# Tuning a minibinder against a CinA family protein

The target is a CinA family protein from Chitinophagaceae, or possibly one domain of it: MNRTTFQQGLQEHLDSIRRMCETRNETIAVAESVTAGCIQHLLSTAEAAQQFFQGGITVYNCSQKAIHLGVDPVFADSCNGVDPSIARQMASAVCTLFRSQVGVGITGYATRMPEEGINDLYAYMAIVGNGRLLHEEKLQTTYEGMAAQWDYAERTVQRLGKLLS

The starting design is an 89-residue minibinder: GTAEYIATIPALNAERIELLQKANVPQNKLRRLRREKRAGGGANEAEIDAQIAAVQAILAEIKAEKDPVRRVIYRVERRYRRAMGLPDN

Predicted starting complex, target first:
């Protein structure tokens, strides 16, 4: 992966996020699981990020999703915390937690677990704005580990930049 | 109905959360042992299998505690939905 070319494309999306948040007087918060802070990190690199980025939380298992974001613990346990509805719940709850108008939620897999039937890697991502679902997507990847985390995070920032523009 | 739901679901969810937290460490150990087994190509397989079985037994005990809590939650939720004229789950 060419980091310079990738960073150039990503900077364009970060600039779009900054400008649109400024125009709308809106802020963004992020609830991460599988990406473990990668989205928060990318947003923090935006020029003047403090003007739009409220912060975020990493909830790395079902119990933490329930404790901090109010995700139903019975349902989360039934799907190992990985479901499109959980990504939506995380996106909505993080808006309340950080008092932001825009919220991002993401949950998925970065490591294969064949014994649990996880042979292909994917994450569910959701973006909520002003109490409405703006976007949801299943992000599939051929990468594993750290590379999968960055792939999910960068595609999430790209989507956020396009939706807010 | 509504009074039963408000009085009981938060405590049942808290109990479920505690059991989920109890499961975190053994579940992660199981996943690690399975990765080790795949990576080892048969080396120490009997020892790794014994450790997997021990961790699975721990997880089975936790599941036995979780299942009754889930069943009570479902029962209370079903009564609430019926009382409110809402569809079943």
């Amino acid at each position: 992966m060419n980091r310079t070319t990738f960073q150039q494309g990503l900077q364009e999306h970060l600039d779009s996020i900054r400008r649109m948040c400024e125009t709308r007087n809106e802020t963004i918060a992020v609830a991460e699981s599988v990406t473990a802070g990668c989205i928060q990190h990318l947003l923090s690199t935006a020029e003047a990020a403090q003007q739009f980025f409220q912060g975020g939380i990493t909830v790395y298992n079902c119990s933490q999703k329930a404790i901090h974001l109010g995700v139903d613990p019975v349902f989360a346990d039934s799907c190992n915390g990985v479901d499109p509805s959980i990504a939506r719940q995380m996106a909505s709850a993080v808006c309340t937690l950080f008092r932001s108008q825009v919220g991002v939620g993401i949950t998925g897999y970065a490591t294969r677990m064949p014994e649990e039937g996880i042979n292909d890697l994917y994450a569910y991502m959701a973006i909520v704005g002003n109490g409405r679902l703006l976007h949801e997507e299943k992000l599939q990847t051929t990468y594993e580990g750290m590379a999968a985390q960055w792939d999910y995070a960068e595609r999430t920032v790209q989507r956020l930049g396009k939706l807010l523009s | 109905g509504t009074a039963e739901y408000i009085a009981t679901i938060p405590a049942l969810n808290a109990e479920r959360i505690e059991l989920l937290q109890k499961a975190n460490v053994p579940q992660n150990k199981l996943r690690r042992l399975r990765r080790e087994k795949r990576a080892g190509g048969g080396a120490n397989e009997a020892e790794i299998d014994a450790q997997i079985a021990a961790v699975q037994a721990i997880l089975a005990e936790i599941k036995a505690e979780k299942d009754p809590v889930r069943r009570v939650i479902y029962r209370v939720e079903r009564r609430y939905r019926r009382a409110m004229g809402l569809p079943d789950n």

The site has two parts. On a largely helical patch, target residues A66, I67, P73 and V74 offer nonpolar surface beside S63 and the acidic D77. A target loop presents M113, P114 and the acidic E115 and E116. The binder's first helix spans both parts, while its second meets target V74 and D77.

All structures and binding effects described here are computed rather than measured. Each trial mutates the working design, meaning the best binder so far.

## Trial 1: L20F and N24T

Binder L20 rests against target S63, P73 and D77, while binder N24 grazes target N61 and S63. What happens when they become phenylalanine and threonine?

Computed binding goes down sharply, and the mutations are dropped. The variant cannot be placed reliably on the target. The bulky ring may not fit, but this pair alone cannot show which mutation is responsible.

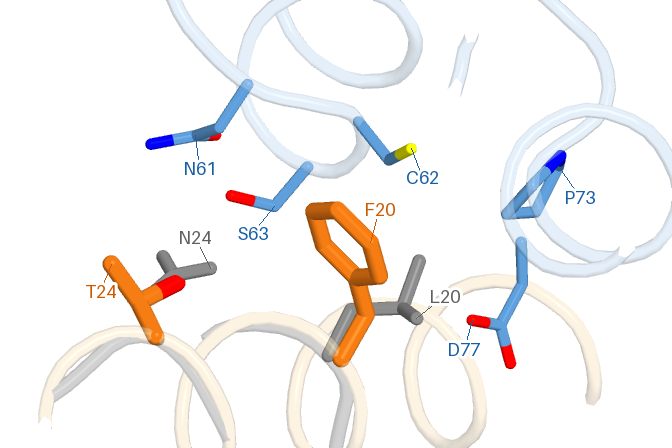
L20F and N24T overlaid on the earlier design's pose, with old side chains gray, new ones orange, and target N61, C62, S63, P73 and D77 blue. Here and below, any dashes link polar atoms that lie close in one sampled model; the discussion ignores those that don't recur across predictions.

## Trial 2: Q21P and R38H

Binder Q21 touches target S63, and binder R38 contacts target P114 and forms a salt bridge with E115. How do proline and histidine fare in their places?

The modelled interaction gets much weaker, so neither stays. No dependable bound structure emerges. Proline tends to disrupt helices, and the shorter, mostly neutral histidine is a poor salt-bridge partner, so either could contribute.

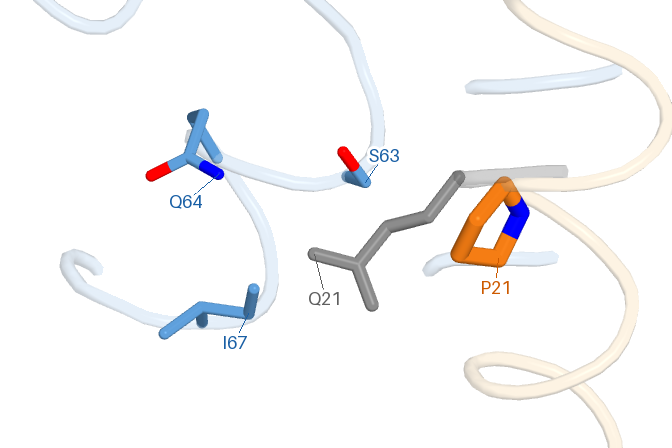
Q21P overlaid on the earlier design's pose, with target S63, Q64 and I67.

## Trial 3: R34Y

Binder R34 lies against target E115. What does a tyrosine do here?

Computed binding goes up, and R34Y joins the working design. The tyrosine contacts target M113 as well as E115, and probably helps because aromatic rings sit well against methionine. Nearby, binder Q27 gains a hydrogen bond to target E116, binder R31 settles against that same glutamate, and binder R38 shifts its packing from target P114 to E115.

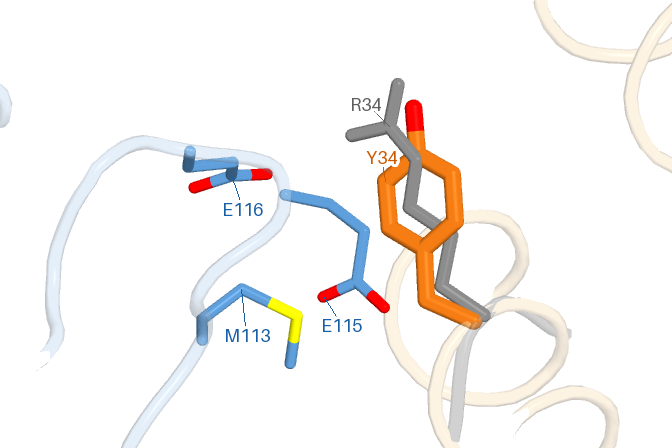
R34Y with target M113, E115 and E116.

## Trial 4: Q21T and N24T

Binder Q21 leans on target S63, which binder N24 only brushes, along with target N61. What follows if both become threonine?

The pair is predicted to weaken binding greatly and is discarded. Binder T21 hydrogen-bonds to target S63, while binder T24 remains marginal. However, binder L20 loses target S63, binder Y34 loses target M113, and binder R38 moves its packing back to target P114. Threonine branches close to the backbone and may unsettle the helix, outweighing the new bond.

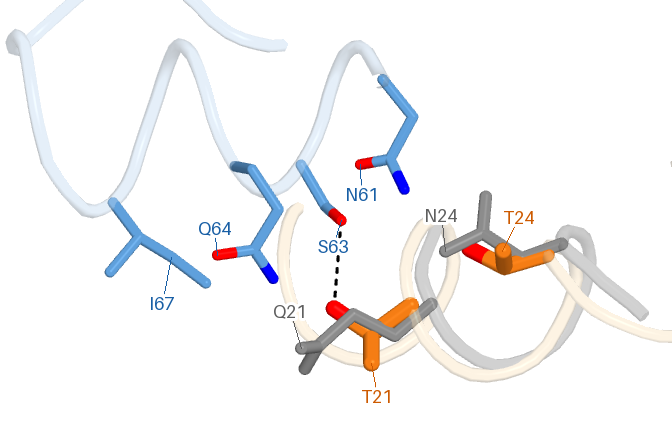
Q21T and N24T with target N61, S63, Q64 and I67.

## Trial 5: R31N and Y34L

Binder R31 hydrogen-bonds to target N80, touches M113 and forms a salt bridge with E116. Binder Y34 covers target M113 and E115. What comes of asparagine at 31 and leucine at 34?

Computed binding goes down steeply, leaving the working design as it was. The variant's placement is uncertain. Losing the arginine's reach, the tyrosine's flat face, or both could loosen the hold on the target loop.

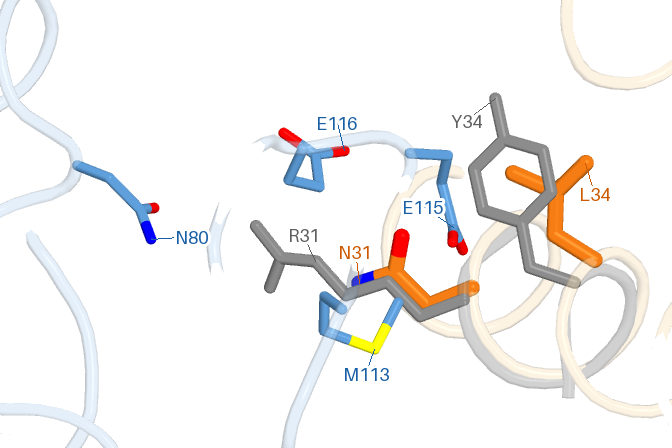
R31N and Y34L with target N80, M113, E115 and E116.

## Trial 6: R16E and L20I

Binder R16 lies across target P73 and V74 and pairs its charge with D77. Binder L20 now touches target C62, S63, P73 and D77. How do glutamate and isoleucine compare?

The modelled interaction gets weaker, and both are set aside. Binder E16 keeps the nonpolar contacts but brings a negative charge near target D77. Binder I20 misses target C62 and S63, and binder Y34 slips off target M113. Repulsion and looser packing may both matter.

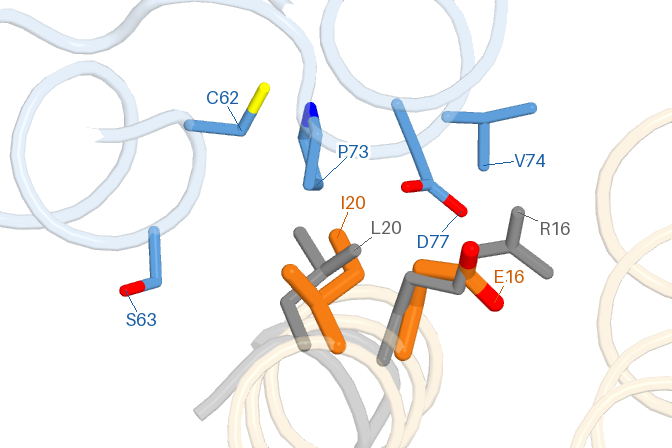
R16E and L20I with target C62, S63, P73, V74 and D77.

## Trial 7: L20F

Binder L20 sits among target C62, S63, P73 and D77. What does phenylalanine do on its own?

It is predicted to weaken binding severely, so leucine stays. Again there is no trustworthy bound arrangement, and L20F alone is enough to produce a loss like that in trial 1. The space probably suits leucine's shape and is too tight for a ring.

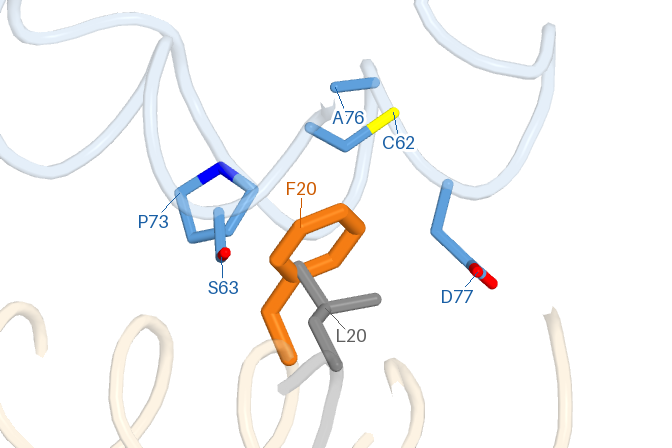
L20F with target C62, S63, P73, A76 and D77.

## Trial 8: R16Y and R35I

Binder R16 contacts target P73 and V74 and forms a salt bridge with D77, whereas binder R35 scarcely reaches target M113. What is the effect of tyrosine at 16 and isoleucine at 35?

Computed binding goes up substantially, and both mutations are carried forward alongside R34Y. Binder Y16 spreads over target P73, V74 and D77 and hydrogen-bonds to the aspartate, while binder I35 rests on target M113. Tyrosine plausibly suits this mixed surface by offering both a ring and a hydroxyl, though this trial does not separate the mutations.

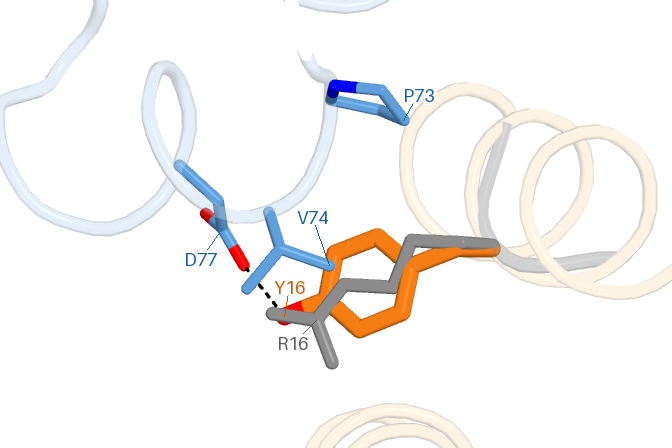
R16Y with target P73, V74 and D77.

## Trial 9: R31N and R32A

Binder R31 engages target N80, M113 and E116, while binder R32 has no lasting target contact. What if they become asparagine and alanine?

Computed binding stays about level, and the working design keeps its arginines. Binder N31 retains only target M113. Binder Q27 loses its hydrogen bond to target E116, but binder Y34 gains contact there, perhaps compensating. This points toward Y34L, alone or in combination, as the problem in trial 5, although the working design has since changed.

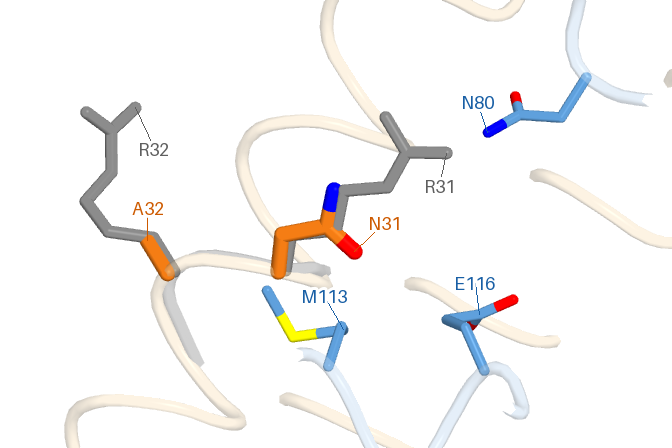
R31N and R32A with target N80, M113 and E116.

## Trial 10: Y16R and Y34R

Binder Y16 covers target P73, V74 and D77, and binder Y34 meets target M113 and E115. What happens when both return to arginine?

The modelled interaction gets far weaker, so the tyrosines remain. Binder R16 and R34 form salt bridges with target D77 and E116 respectively, yet binder L20, R31 and R38 each lose some packing. Rings seem to serve these positions better than charge pairing, perhaps because they are less flexible and cheaper to remove from water.

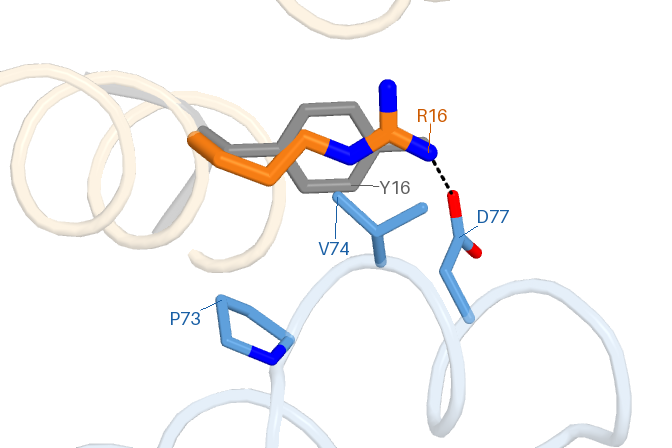
Y16R with target P73, V74 and D77.

## Trial 11: G40A and R70K

Binder G40 makes no consistent contact with the target, and binder R70, on the second helix, touches target V74. How do alanine and lysine fare?

The modelled interaction is essentially unchanged, and neither is adopted. Binder A40 stays clear of the interface, and binder K70 still meets target V74, presumably because lysine offers a similar hydrocarbon stem.

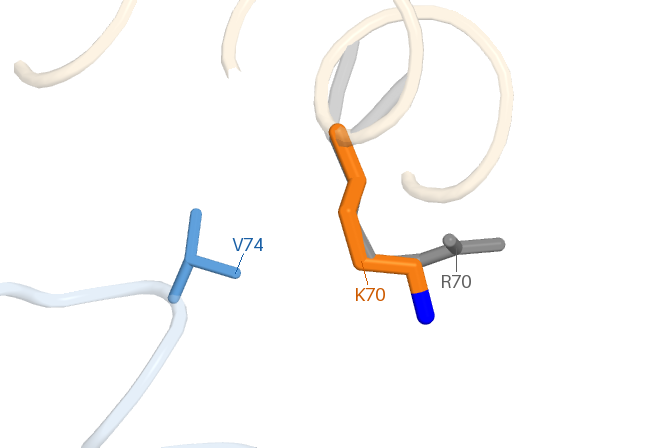
R70K with target V74.

## Trial 12: R38E and Y74W

Binder R38 lies against target E115 in a salt bridge, and binder Y74 rests on target V74. What do glutamate at 38 and tryptophan at 74 bring?

Together they are predicted to weaken binding markedly and are rejected. Binder E38 has no stable target contact, binder W74 only skims target V74, and binder Y34 and I35 both lose target M113. The acidic loop may repel the glutamate, though the larger ring could share the blame.

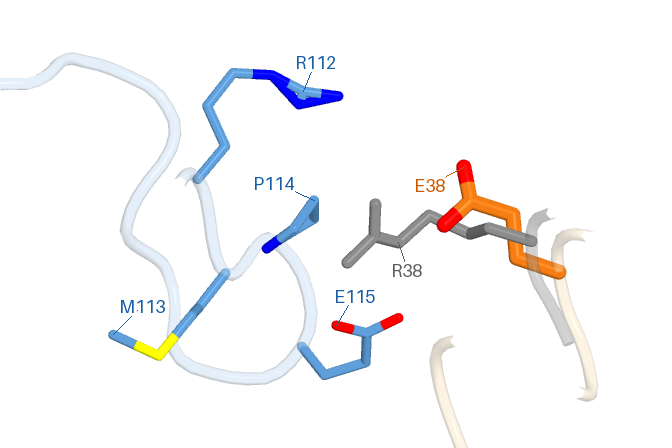
R38E with target R112, M113, P114 and E115.

## Trial 13: R31N and A43V

Binder R31 reaches target N80, M113 and E116, while A43, in a binder loop, has no regular target partner. What results from asparagine and valine?

Computed binding hardly moves, and the working design stands. Binder V43 remains off the interface, and the contacts around binder N31 rearrange as in trial 9. The arginine's polar bonds again appear dispensable.

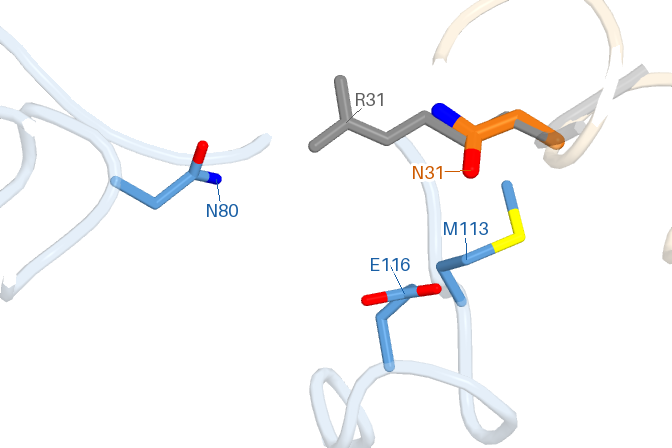
R31N with target N80, M113 and E116.

## Trial 14: G40A

Binder G40 sits in the first helix without a persistent target contact. What does alanine alone do?

Predicted binding is much the same, so glycine stays. The alanine does not engage the target either. It generally favors helices more than glycine does, but no benefit shows here.

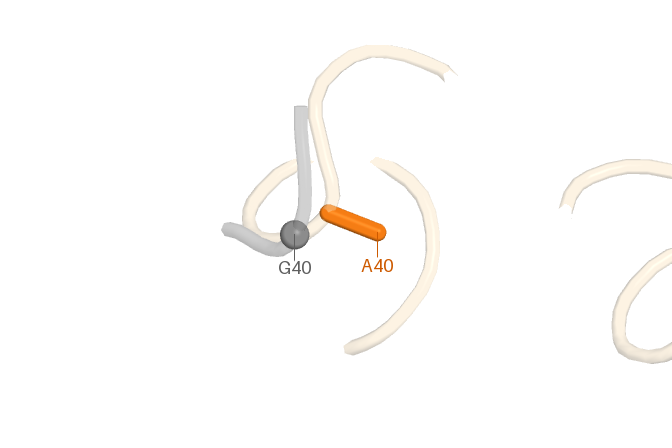
G40A, with no target residue close enough to be drawn.

## Trial 15: A43V

Binder A43 has no lasting contact with the target. What happens with valine as the only mutation?

The modelled interaction holds steady, and the mutation is not kept. Valine likewise finds no target partner. Binder R38 loses its packing against target E115 but keeps the salt bridge, which may be the more useful contact.

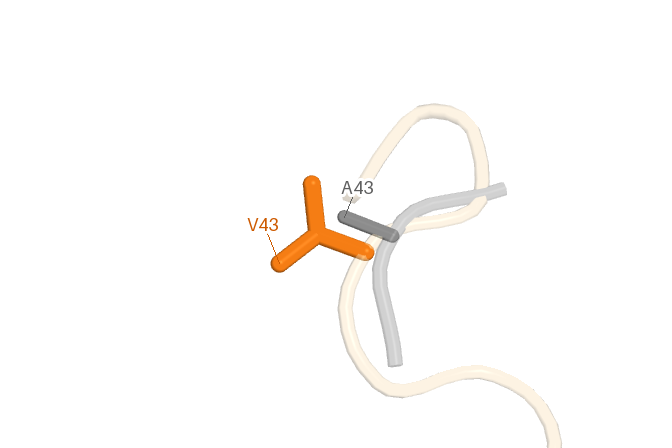
A43V, with no target residue near enough to be shown.

## Trial 16: I35R and N89Q

Binder I35 touches target M113, while the binder's terminal N89 has no steady partner on the target. How do arginine and glutamine compare?

Computed binding is about the same, and neither is taken up. Binder R35 also contacts target M113, binder Q89 stays unengaged, and binder R38 loses its packing against target E115. Since position 35 can revert at little cost, R16Y probably supplies most of the gain in trial 8.

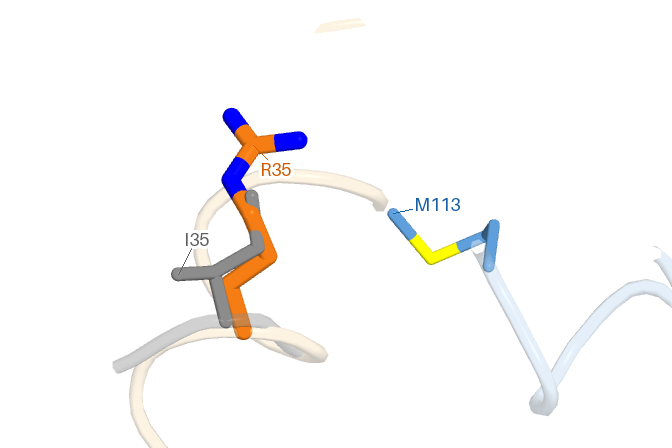
I35R with target M113.

## The final design

The best design overall carries R16Y, R34Y and R35I, and its modelled interaction is far stronger than that of the starting design: GTAEYIATIPALNAEYIELLQKANVPQNKLRRLYIEKRAGGGANEAEIDAQIAAVQAILAEIKAEKDPVRRVIYRVERRYRRAMGLPDN

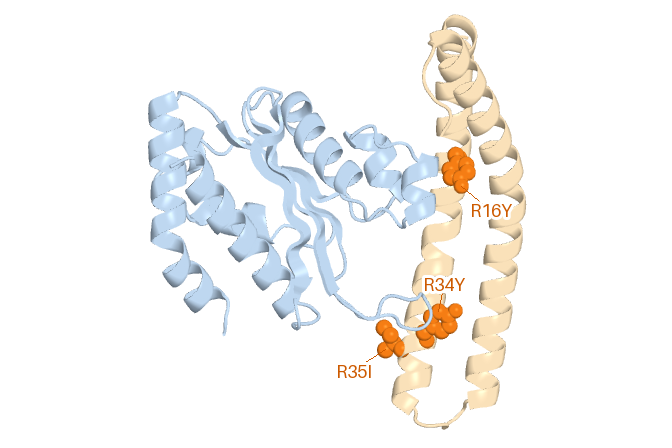
The final complex, with the target pale blue, the binder pale orange, and side chains that differ from the start as orange spheres.

## What this target wants from a binder

At the helical patch, the predictions favor tyrosine at binder position 16, covering target P73 and V74 while hydrogen-bonding to D77, and leucine at binder position 20. Binder N13, I17 and Q21 extend that surface. From the second helix, binder K66 pairs with target D77, and binder R70, I73 and Y74 surround target V74. Binder positions 13, 17, 66 and 73 are untested, as is binder E77, which sits near the like-charged target D72.

At the target loop, the predictions favor tyrosine at binder position 34, against target M113 and E115, and probably arginine at binder position 38 for its salt bridge. The binder has more freedom elsewhere: arginine or asparagine at 31, isoleucine or arginine at 35, and arginine or lysine at 70. Mutations off the interface, at 32, 40, 43 and 89, show no predicted gain.

The clearest thing to avoid in the binder is phenylalanine at 20. On the evidence of paired mutations, the predictions also caution against glutamate at 16 or 38 facing the target's acidic residues, proline or threonine at 21, and giving up the tyrosines at 16 and 34, even in exchange for salt bridges.